A serine lies at the middle of this binding site, on a loop joining a helix to a strand of the ribosomal processing cysteine protease Prp from Eubacteriales. The binder was a nanobody (VHH). Every structure and binding effect described here was predicted by computation, and none was measured.

Target sequence: MTRAVLFEDAAGRITGVSVKGHSGYAEEGSDIVCAGISTLLITIDQALCSLVGLSPIEHGGEDGFAEVLLPPGITDKQMAQAQLLFGALRIGFSAIAEQYPAYFRLTTRKVH

Starting nanobody: EVQLVESGGGLVQAGGSLRLSCVASGITLSSRSLAWYRQPPGNERDWVATIKNSNTNYADSVKGRFTVSRDNAKNTLYLQMNSLEPEDTATYYCWDSRSEIWGQGTLVTVSS

Predicted structure:
């Protein structure tokens, strides 16, 4: 099972995402659940850089772990743009979790 | 060991130019998201510029005056600062998003 967690600050803004585990839907290279999750995560990470101008904090990328966090000292405009991108990520992840509940789960966690 | 070392700071008159360098060791700068931040006296660190691959982004306050660039052969990040103003006075830091390592900073003072 793959588990995604959206991190939320006190103001209800999404500040990052982590993804852990393997879906177990199929073997590597044939796992459409894993492929869908990875594509969304990579797209949002790259969009935060190329469209918003951020340097996201990137952890993992191996052993079924990846994490993307907002960097320090971002502007109000960048925060608003990041919320739109994370909103799109939430929509995509929610759709995968609804269709493949045995293989993918999405939750939200408050962070400081 | 990952290390970032800034240099090129100093005293410059308003309207002048300065080029900052950030030399990296322990990491290869190519393909990384890198940023310049600045900390005015008595204030928080503010984002200045980001580079990832060929994409560059700038804070509105420096757009058109500052240019971030990278020399992969020298493993060095640059910030070219033109048309400097007294409000550009700050300690400038380079930052690597993956390691979350800061340099020690280089002081830029712009006199009127």
């Amino acid at each position: 099972m793959t588990r995604a967690v959206l991190f939320e600050d006190a103001a209800g803004r999404i500040t990052g995402v982590s993804v852990k585990g393997h879906s177990g839907y199929a073997e590597e290279g044939s796992d459409i659940v894993c492929a869908g999750i990875s594509t969304l995560l990579i797209t949002i990470d790259q969009a935060l850089c190329s469209l918003v101008g951020l340097s996201p904090i990137e952890h993992g990328g191996e052993d079924g772990f990846a994490e993307v966090l907002l960097p320090p000292g971002i502007t109000d405009k960048q925060m608003a743009q990041a919320q739109l991108l994370f909103g799109a990520l939430r929509i995509g992840f929610s759709a995968i979790a609804e269709q493949y509940p045995a293989y993918f789960r999405l939750t939200t966690r408050k962070v400081h | 060991e990952v290390q970032l070392v800034e240099s090129g700071g100093g005293l410059v008159q308003a309207g002048g130019s300065l080029r900052l360098s950030c030399v990296a060791s322990g990491i290869t700068l190519s393909s990384r998201s890198l940023a310049w931040y600045r900390q005015p006296p008595g204030n928080e660190r503010d984002w200045v510029a980001t580079i990832k691959n060929s994409n560059t982004n700038y804070a509105d306050s420096v757009k058109g005056r500052f240019t971030v660039s990278r020399d992969n052969a020298k493993n060095t990040l640059y910030l070219q600062m033109n048309s400097l103003e007294p409000e550009d006075t700050a300690t400038y830091y380079c930052w690597d998003s993956r390691s979350e390592i800061w340099g020690q900073g280089t002081l830029v003072t712009v006199s009127s």

Numbering runs sequentially along each chain, with no antibody scheme. That serine, target Ser55, began against binder Ser33, Thr50 and Ser97. Nearby, the nanobody's CDR2 reached the target's Asp45, Cys49 and Glu58, CDR3 followed the strand from Ile57 to His59, and framework aromatics covered the loop around Pro72. Each round mutated the best design so far, called the working design.

## Round 1: Arg98

R98P, in CDR3, reduced predicted binding, and the starting sequence stayed. Arg98 had only grazed target Glu58 and His59, yet the variant could not be placed reliably. Proline restricts the backbone and lacks an amide hydrogen, so it may have distorted the loop.

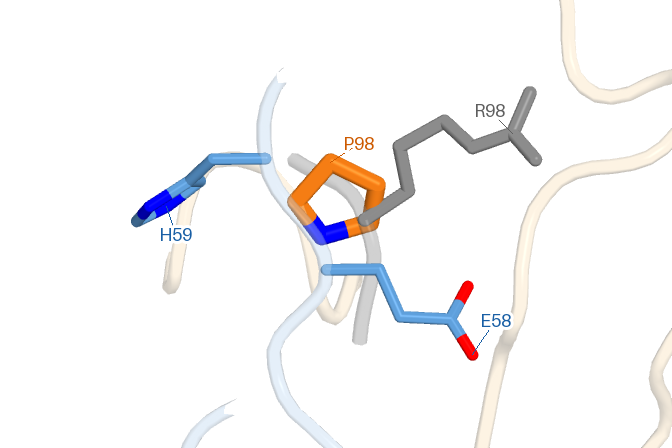
R98P near target Glu58 and His59, with the old side chain gray, the new one orange and target residues blue. Throughout, dashed lines are the polar contacts of just the one model drawn; the text follows the consensus of the predictions, so the two can differ.

## Round 2: Ser33 and Asn57

S33G/N57A improved predicted binding and became the working design. In CDR1, Ser33 had rested against target Ser55, whereas Gly33 hydrogen-bonded to it through the backbone. In CDR2, Ala57 gave up asparagine's hydrogen bond to the target's Cys49 backbone but still touched Gly53. Smaller residues may have allowed a closer approach, though neither was tested alone.

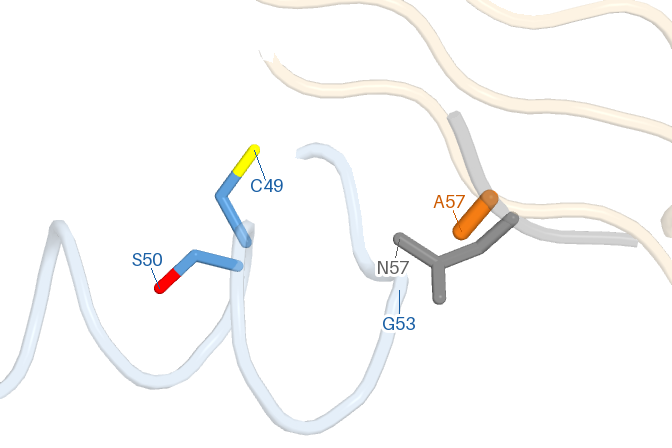
N57A beside target Cys49, Ser50 and Gly53.

## Round 3: Leu34 and Glu100

With L34H/E100L, predicted affinity decreased sharply, and no dependable complex emerged. Leu34 in CDR1 had bonded to target Ser55 through its backbone. Glu100 in CDR3 had lain against target Ile57 and hydrogen-bonded to His59. Leucine cannot make that side-chain bond, a plausible cost, but His34 may also have contributed.

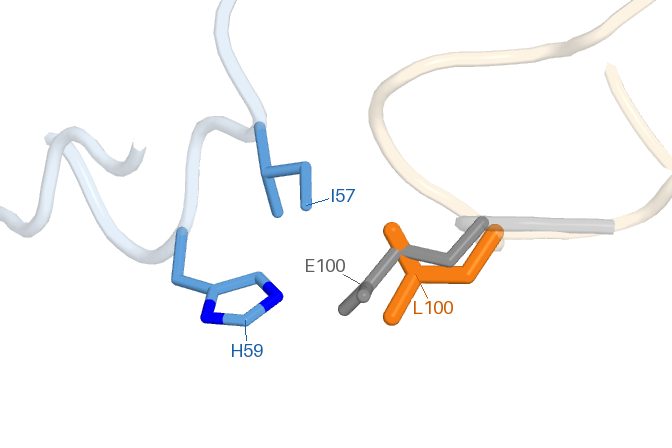
E100L beside target Ile57 and His59.

## Round 4: CDR1 and CDR2

G33T/L34I/N55F/A57N greatly reduced predicted binding and left the pose uncertain. Binder positions 33 and 34 had offered backbone hydrogen bonds to target Ser55, while Asn55 had touched target Ser50, and Ala57 target Gly53. Two beta-branched residues in a row might have disturbed those bonds, but the mutations cannot be judged separately.

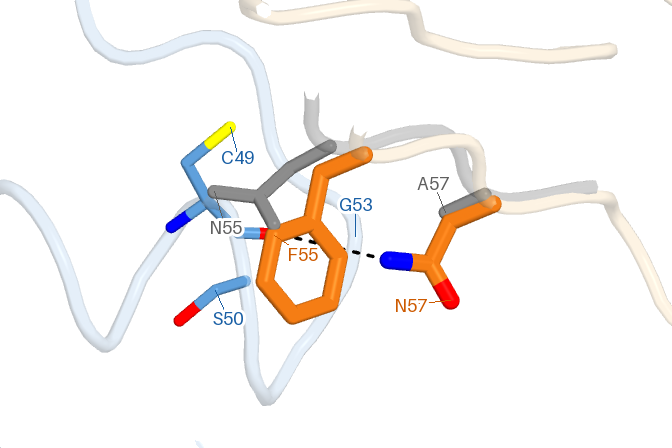
A57N and N55F near target Cys49, Ser50 and Gly53.

## Round 5: Leu34 and Lys52

Predicted affinity decreased steeply with L34F/K52L, which had no credible pose. Lys52 in CDR2 had formed salt bridges with target Asp45 and Glu58 while lying against Cys49. Leucine removed the charge between those acids, the likelier problem, although Phe34 also added bulk beside a backbone contact with target Ser55.

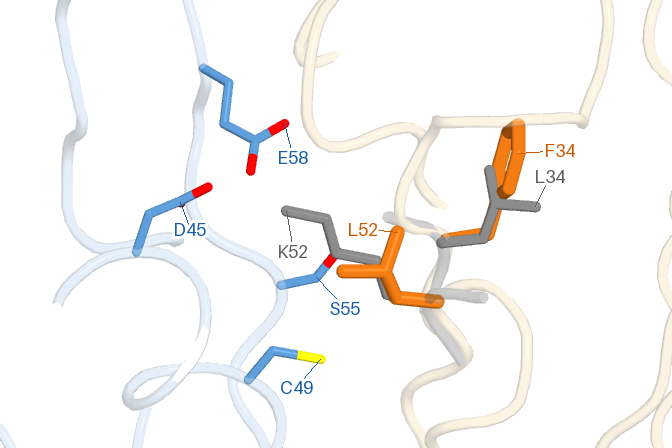
K52L and L34F laid onto the earlier pose, with target Asp45, Cys49, Ser55 and Glu58.

## Round 6: Gly33 and Asn55

G33K/N55Q reduced predicted binding by a wide margin, and its placement was unreliable. A long lysine may not have fitted where Gly33 brought its backbone up to target Ser55. Glutamine also lengthened the side chain facing target Ser50, so the cause stayed open.

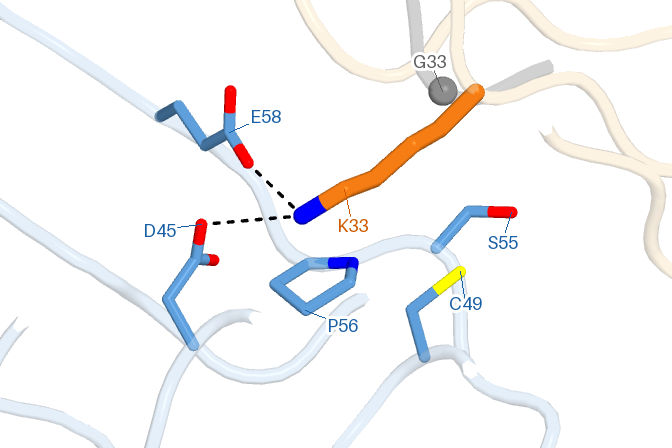
G33K with target Asp45, Cys49, Ser55, Pro56 and Glu58.

## Round 7: Arg98 and Glu100

For R98L/E100L, predicted binding was heavily reduced, with no convincing complex. Both CDR3 charges were gone: Arg98, at the edge of target Glu58 and His59, and Glu100, the hydrogen-bond partner of His59. Together with round 3, this suggested that leucine suits position 100 poorly, though it was never tried alone.

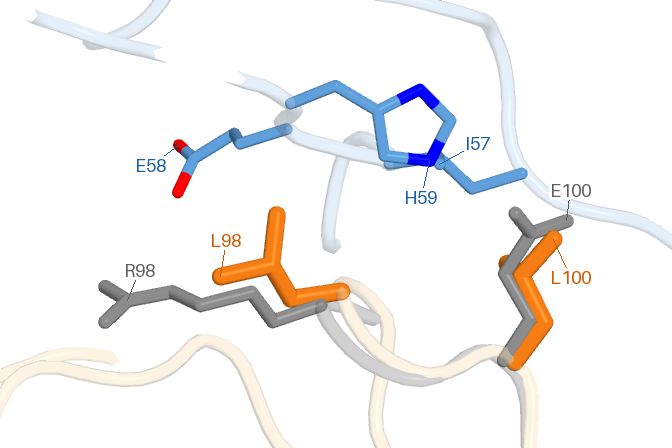
E100L and R98L laid onto the earlier pose, with target Ile57, Glu58 and His59.

## Round 8: Asn55 and Ser97

N55H/S97T brought a large decrease in predicted affinity, and the pose became doubtful. Asn55 had contacted target Ser50, while Ser97 in CDR3 had touched target Ser55 and hydrogen-bonded to the Pro56 backbone. Threonine keeps the hydroxyl, but its branching methyl group may have crowded this spot.

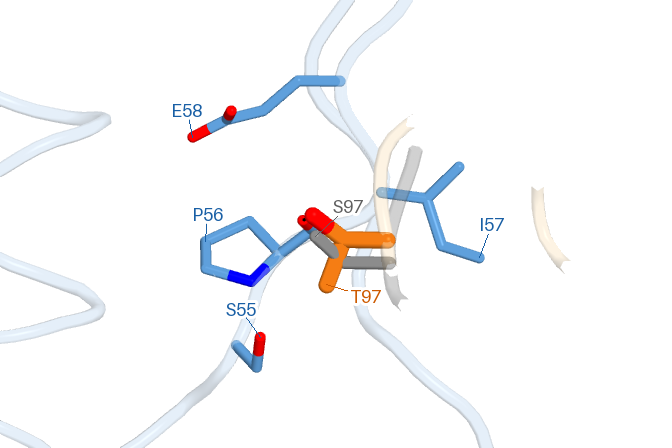
S97T beside target Ser55, Pro56, Ile57 and Glu58.

## Round 9: Lys52 and Asn55

Predicted binding was improved by K52R/N55H, and both were carried forward. Arg52 kept the salt bridges to target Asp45 and Glu58 and the contact with Cys49, and its broad guanidinium group may span the acids better. His55 reached target Cys49 as well as Ser50. Its acceptance here pointed to Thr97 as the likelier trouble in round 8.

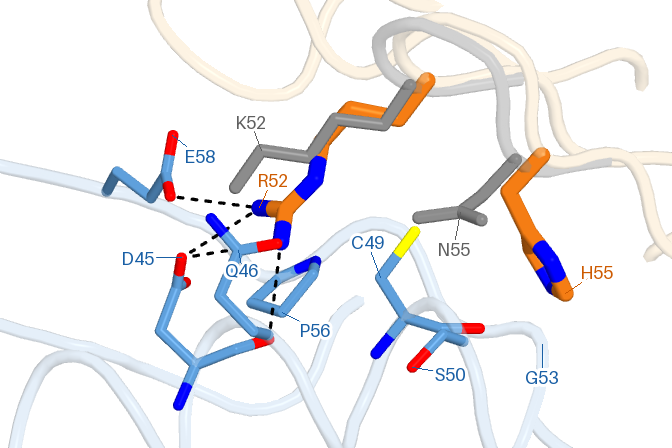
K52R and N55H among target Asp45, Gln46, Cys49, Ser50, Gly53, Pro56 and Glu58.

## Round 10: Ser97 and Glu100

S97G/E100R decreased predicted affinity and was dropped. Gly97 lost serine's bond to the target's Pro56 backbone but used its own backbone to bond with Ser55 and Glu58. Arg100 stayed against target Ile57, trading the His59 hydrogen bond for a salt bridge with Glu67.

Elsewhere, binder Trp95 gained a hydrogen bond to the target's Ser55 backbone and Arg98 a salt bridge with Glu58, while binder Thr50 and Ala57 lost contact with Ser55 and Gly53, respectively. The new polar contacts apparently did not repay the losses.

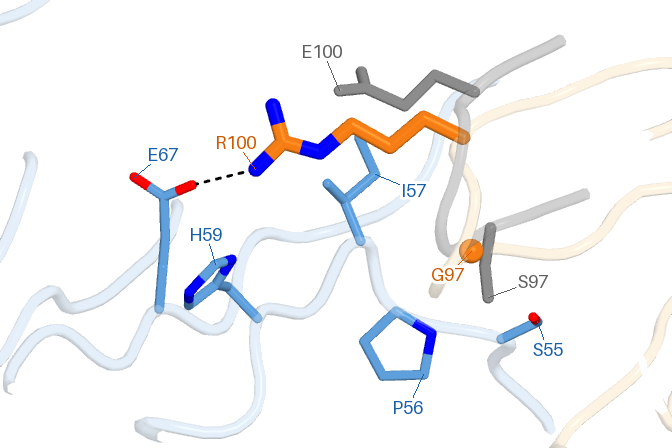
S97G and E100R with target Ser55, Pro56, Ile57, His59 and Glu67.

## Round 11: Leu34

L34N alone reduced predicted binding and was set aside. Both leucine and asparagine merely brushed target Ser55, so the contacts do not explain the decrease.

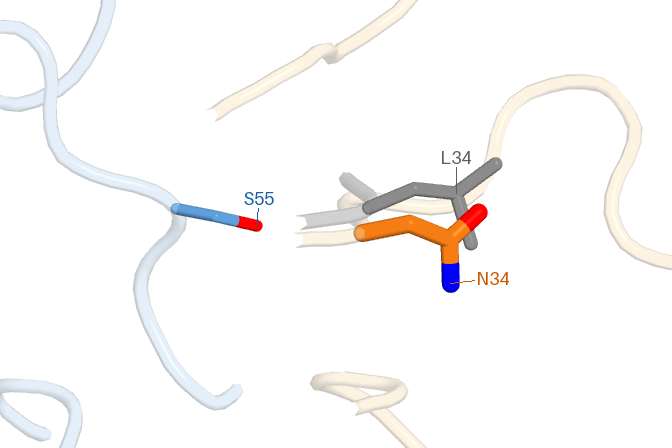
L34N near target Ser55.

## Round 12: Gly33 and Ser97

With G33S/S97D, predicted binding was greatly reduced and no trustworthy pose remained. Gly33 and Ser97 had both hydrogen-bonded to target Ser55. Since the starting design accommodated Ser33, aspartate is the stronger suspect: it cannot donate serine's bond to the target's Pro56 backbone, and it brings negative charge near Glu58.

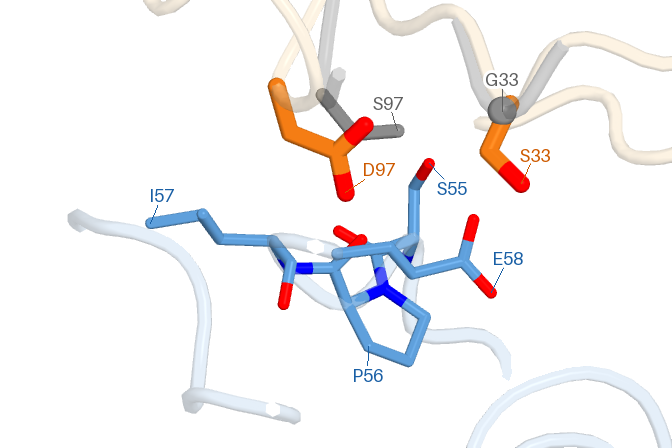
S97D and G33S laid onto the earlier pose, with target Ser55, Pro56, Ile57 and Glu58.

## Round 13: Ser54 and Ser97

S54D/S97N increased predicted affinity, giving a new working design. Position 54 in CDR2 had no lasting target contact before or after. Asn97 lost the hydrogen bond to target Ser55, but lay against Ser55 and Pro56, kept the Pro56 backbone bond and paired its own backbone with that of Glu58. Binder Arg98 also gained a salt bridge with Glu58. A neutral hydrogen-bond donor seems to suit position 97, though Asp54 may share the credit.

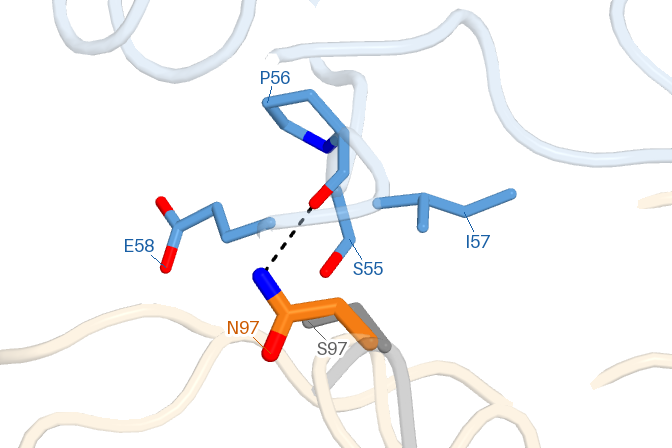
S97N beside target Ser55, Pro56, Ile57 and Glu58.

## Round 14: Leu34 and Arg52

Predicted affinity decreased drastically with L34E/R52V, which could not be docked with any certainty. Leu34 had hardly met target Ser55, but Arg52 had bridged target Asp45 and Glu58, which valine cannot do. As in round 5, losing that charge is the probable cause, again with a position 34 mutation clouding the comparison.

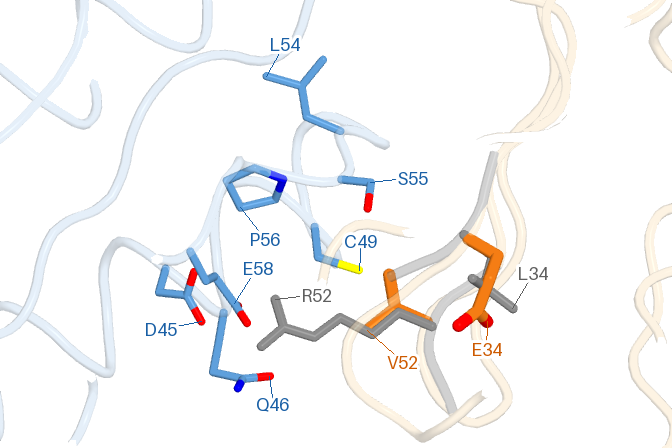
R52V and L34E laid onto the earlier pose, with target Asp45, Gln46, Cys49, Leu54, Ser55, Pro56 and Glu58.

## Round 15: Leu34

L34N, now in the newer background, left predicted binding essentially unchanged and was not kept. Contact with target Ser55 stayed marginal, while binder Arg52 gained a hydrogen bond to the target's Asp45 backbone. The contrast with round 11 suggests that this mutation's effect depends on the surrounding sequence.

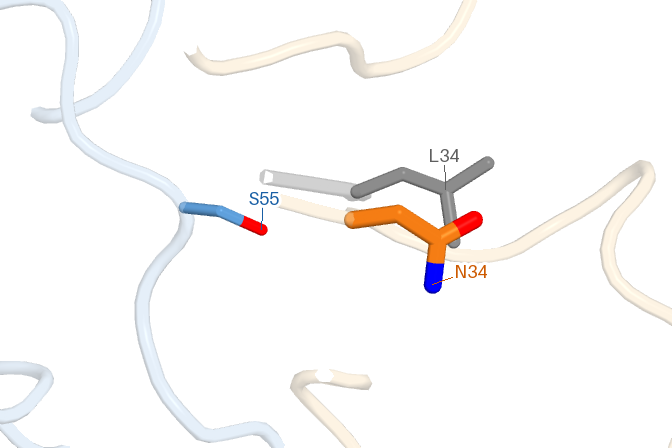
L34N and target Ser55.

## Round 16: His55

Predicted binding was about the same with H55N, so histidine stayed. By now His55 only skimmed target Cys49 and Ser50, and asparagine settled against Ser50. This indifference hints that Arg52 mattered more in round 9.

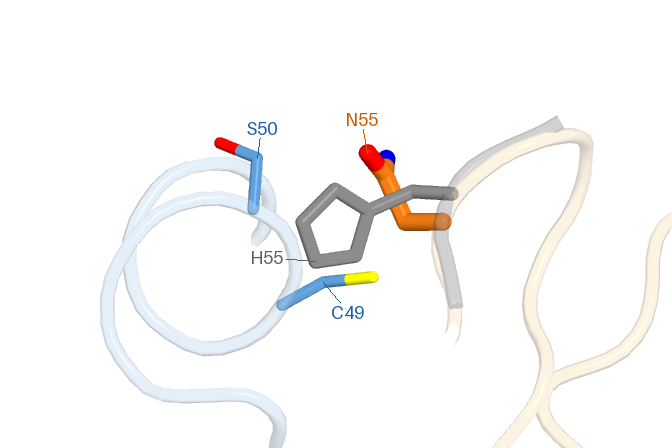
H55N beside target Cys49 and Ser50.

## Round 17: All three CDRs

L34N/I51F/N53G/S99T improved predicted binding, and all four were adopted. Asn34 remained at the fringe of target Ser55, and the other three positions had no persistent target contact before or after. However, binder Arg52 gained a hydrogen bond to the target's Asp45 backbone, and His55 settled against Cys49. Mutations flanking Arg52 may have reshaped CDR2, but none of the four can be credited individually.

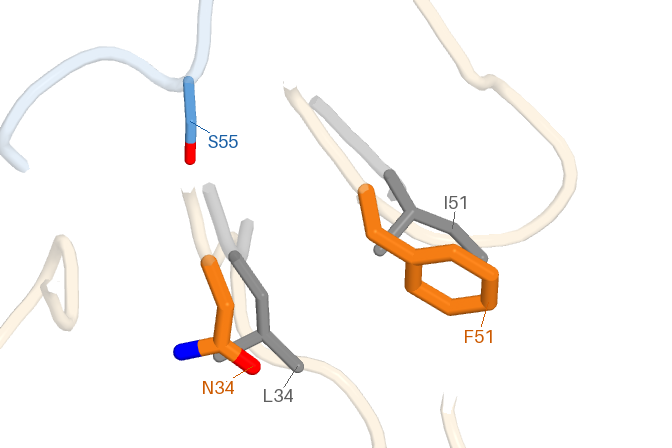
L34N and I51F with target Ser55.

## Round 18: Ser31

S31G, in CDR1, increased predicted affinity and was kept. Neither residue made sustained contact with the target, so the interface does not explain the gain. Glycine may have eased the loop's conformation.

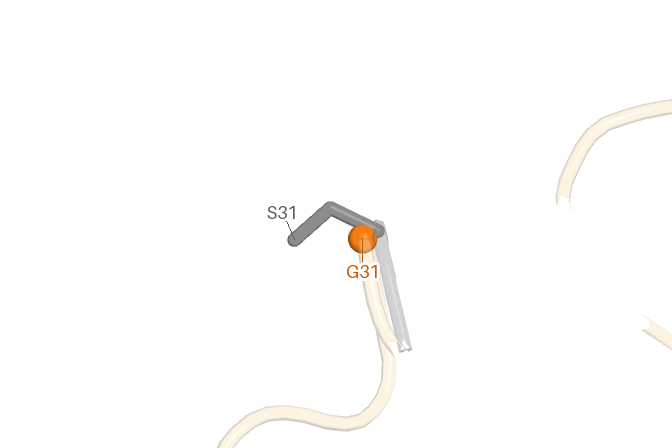
S31G, with no target residue close enough to be drawn.

## What the predictions favor

The round 18 design was the best overall, with a confidently modelled interface and predicted binding greatly improved over the start. It carried S31G/S33G/L34N/I51F/K52R/N53G/S54D/N55H/N57A/S97N/S99T.

Final nanobody: EVQLVESGGGLVQAGGSLRLSCVASGITLSGRGNAWYRQPPGNERDWVATFRGDHTAYADSVKGRFTVSRDNAKNTLYLQMNSLEPEDTATYYCWDNRTEIWGQGTLVTVSS

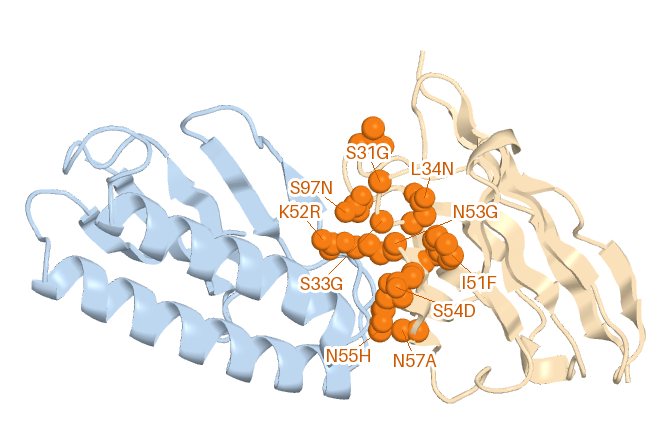
The final complex, with the target pale blue, the binder pale orange and side chains that differ from the start as orange spheres.

The predictions favor a long positive side chain at binder position 52, probably best as arginine, between target Asp45 and Glu58. They favor small residues at 33 and 57, facing target Ser55 and Gly53, while position 55 accepts histidine or asparagine. Along the target's strand, they favor asparagine at 97 for backbone hydrogen bonding, arginine at 98 for Glu58 and glutamate at 100 for His59. Binder Tyr37, Trp47, Trp95 and Trp102 covered the target's Pro71 to Gly73 loop, and Thr50 bonded to the Gly53 backbone, but none of these was varied.

The clearest thing to avoid is proline at 98. On the weaker evidence of combined mutations, the predictions also disfavor aliphatic residues at 52, leucine at 100, anything larger than serine at 33, and threonine or aspartate at 97.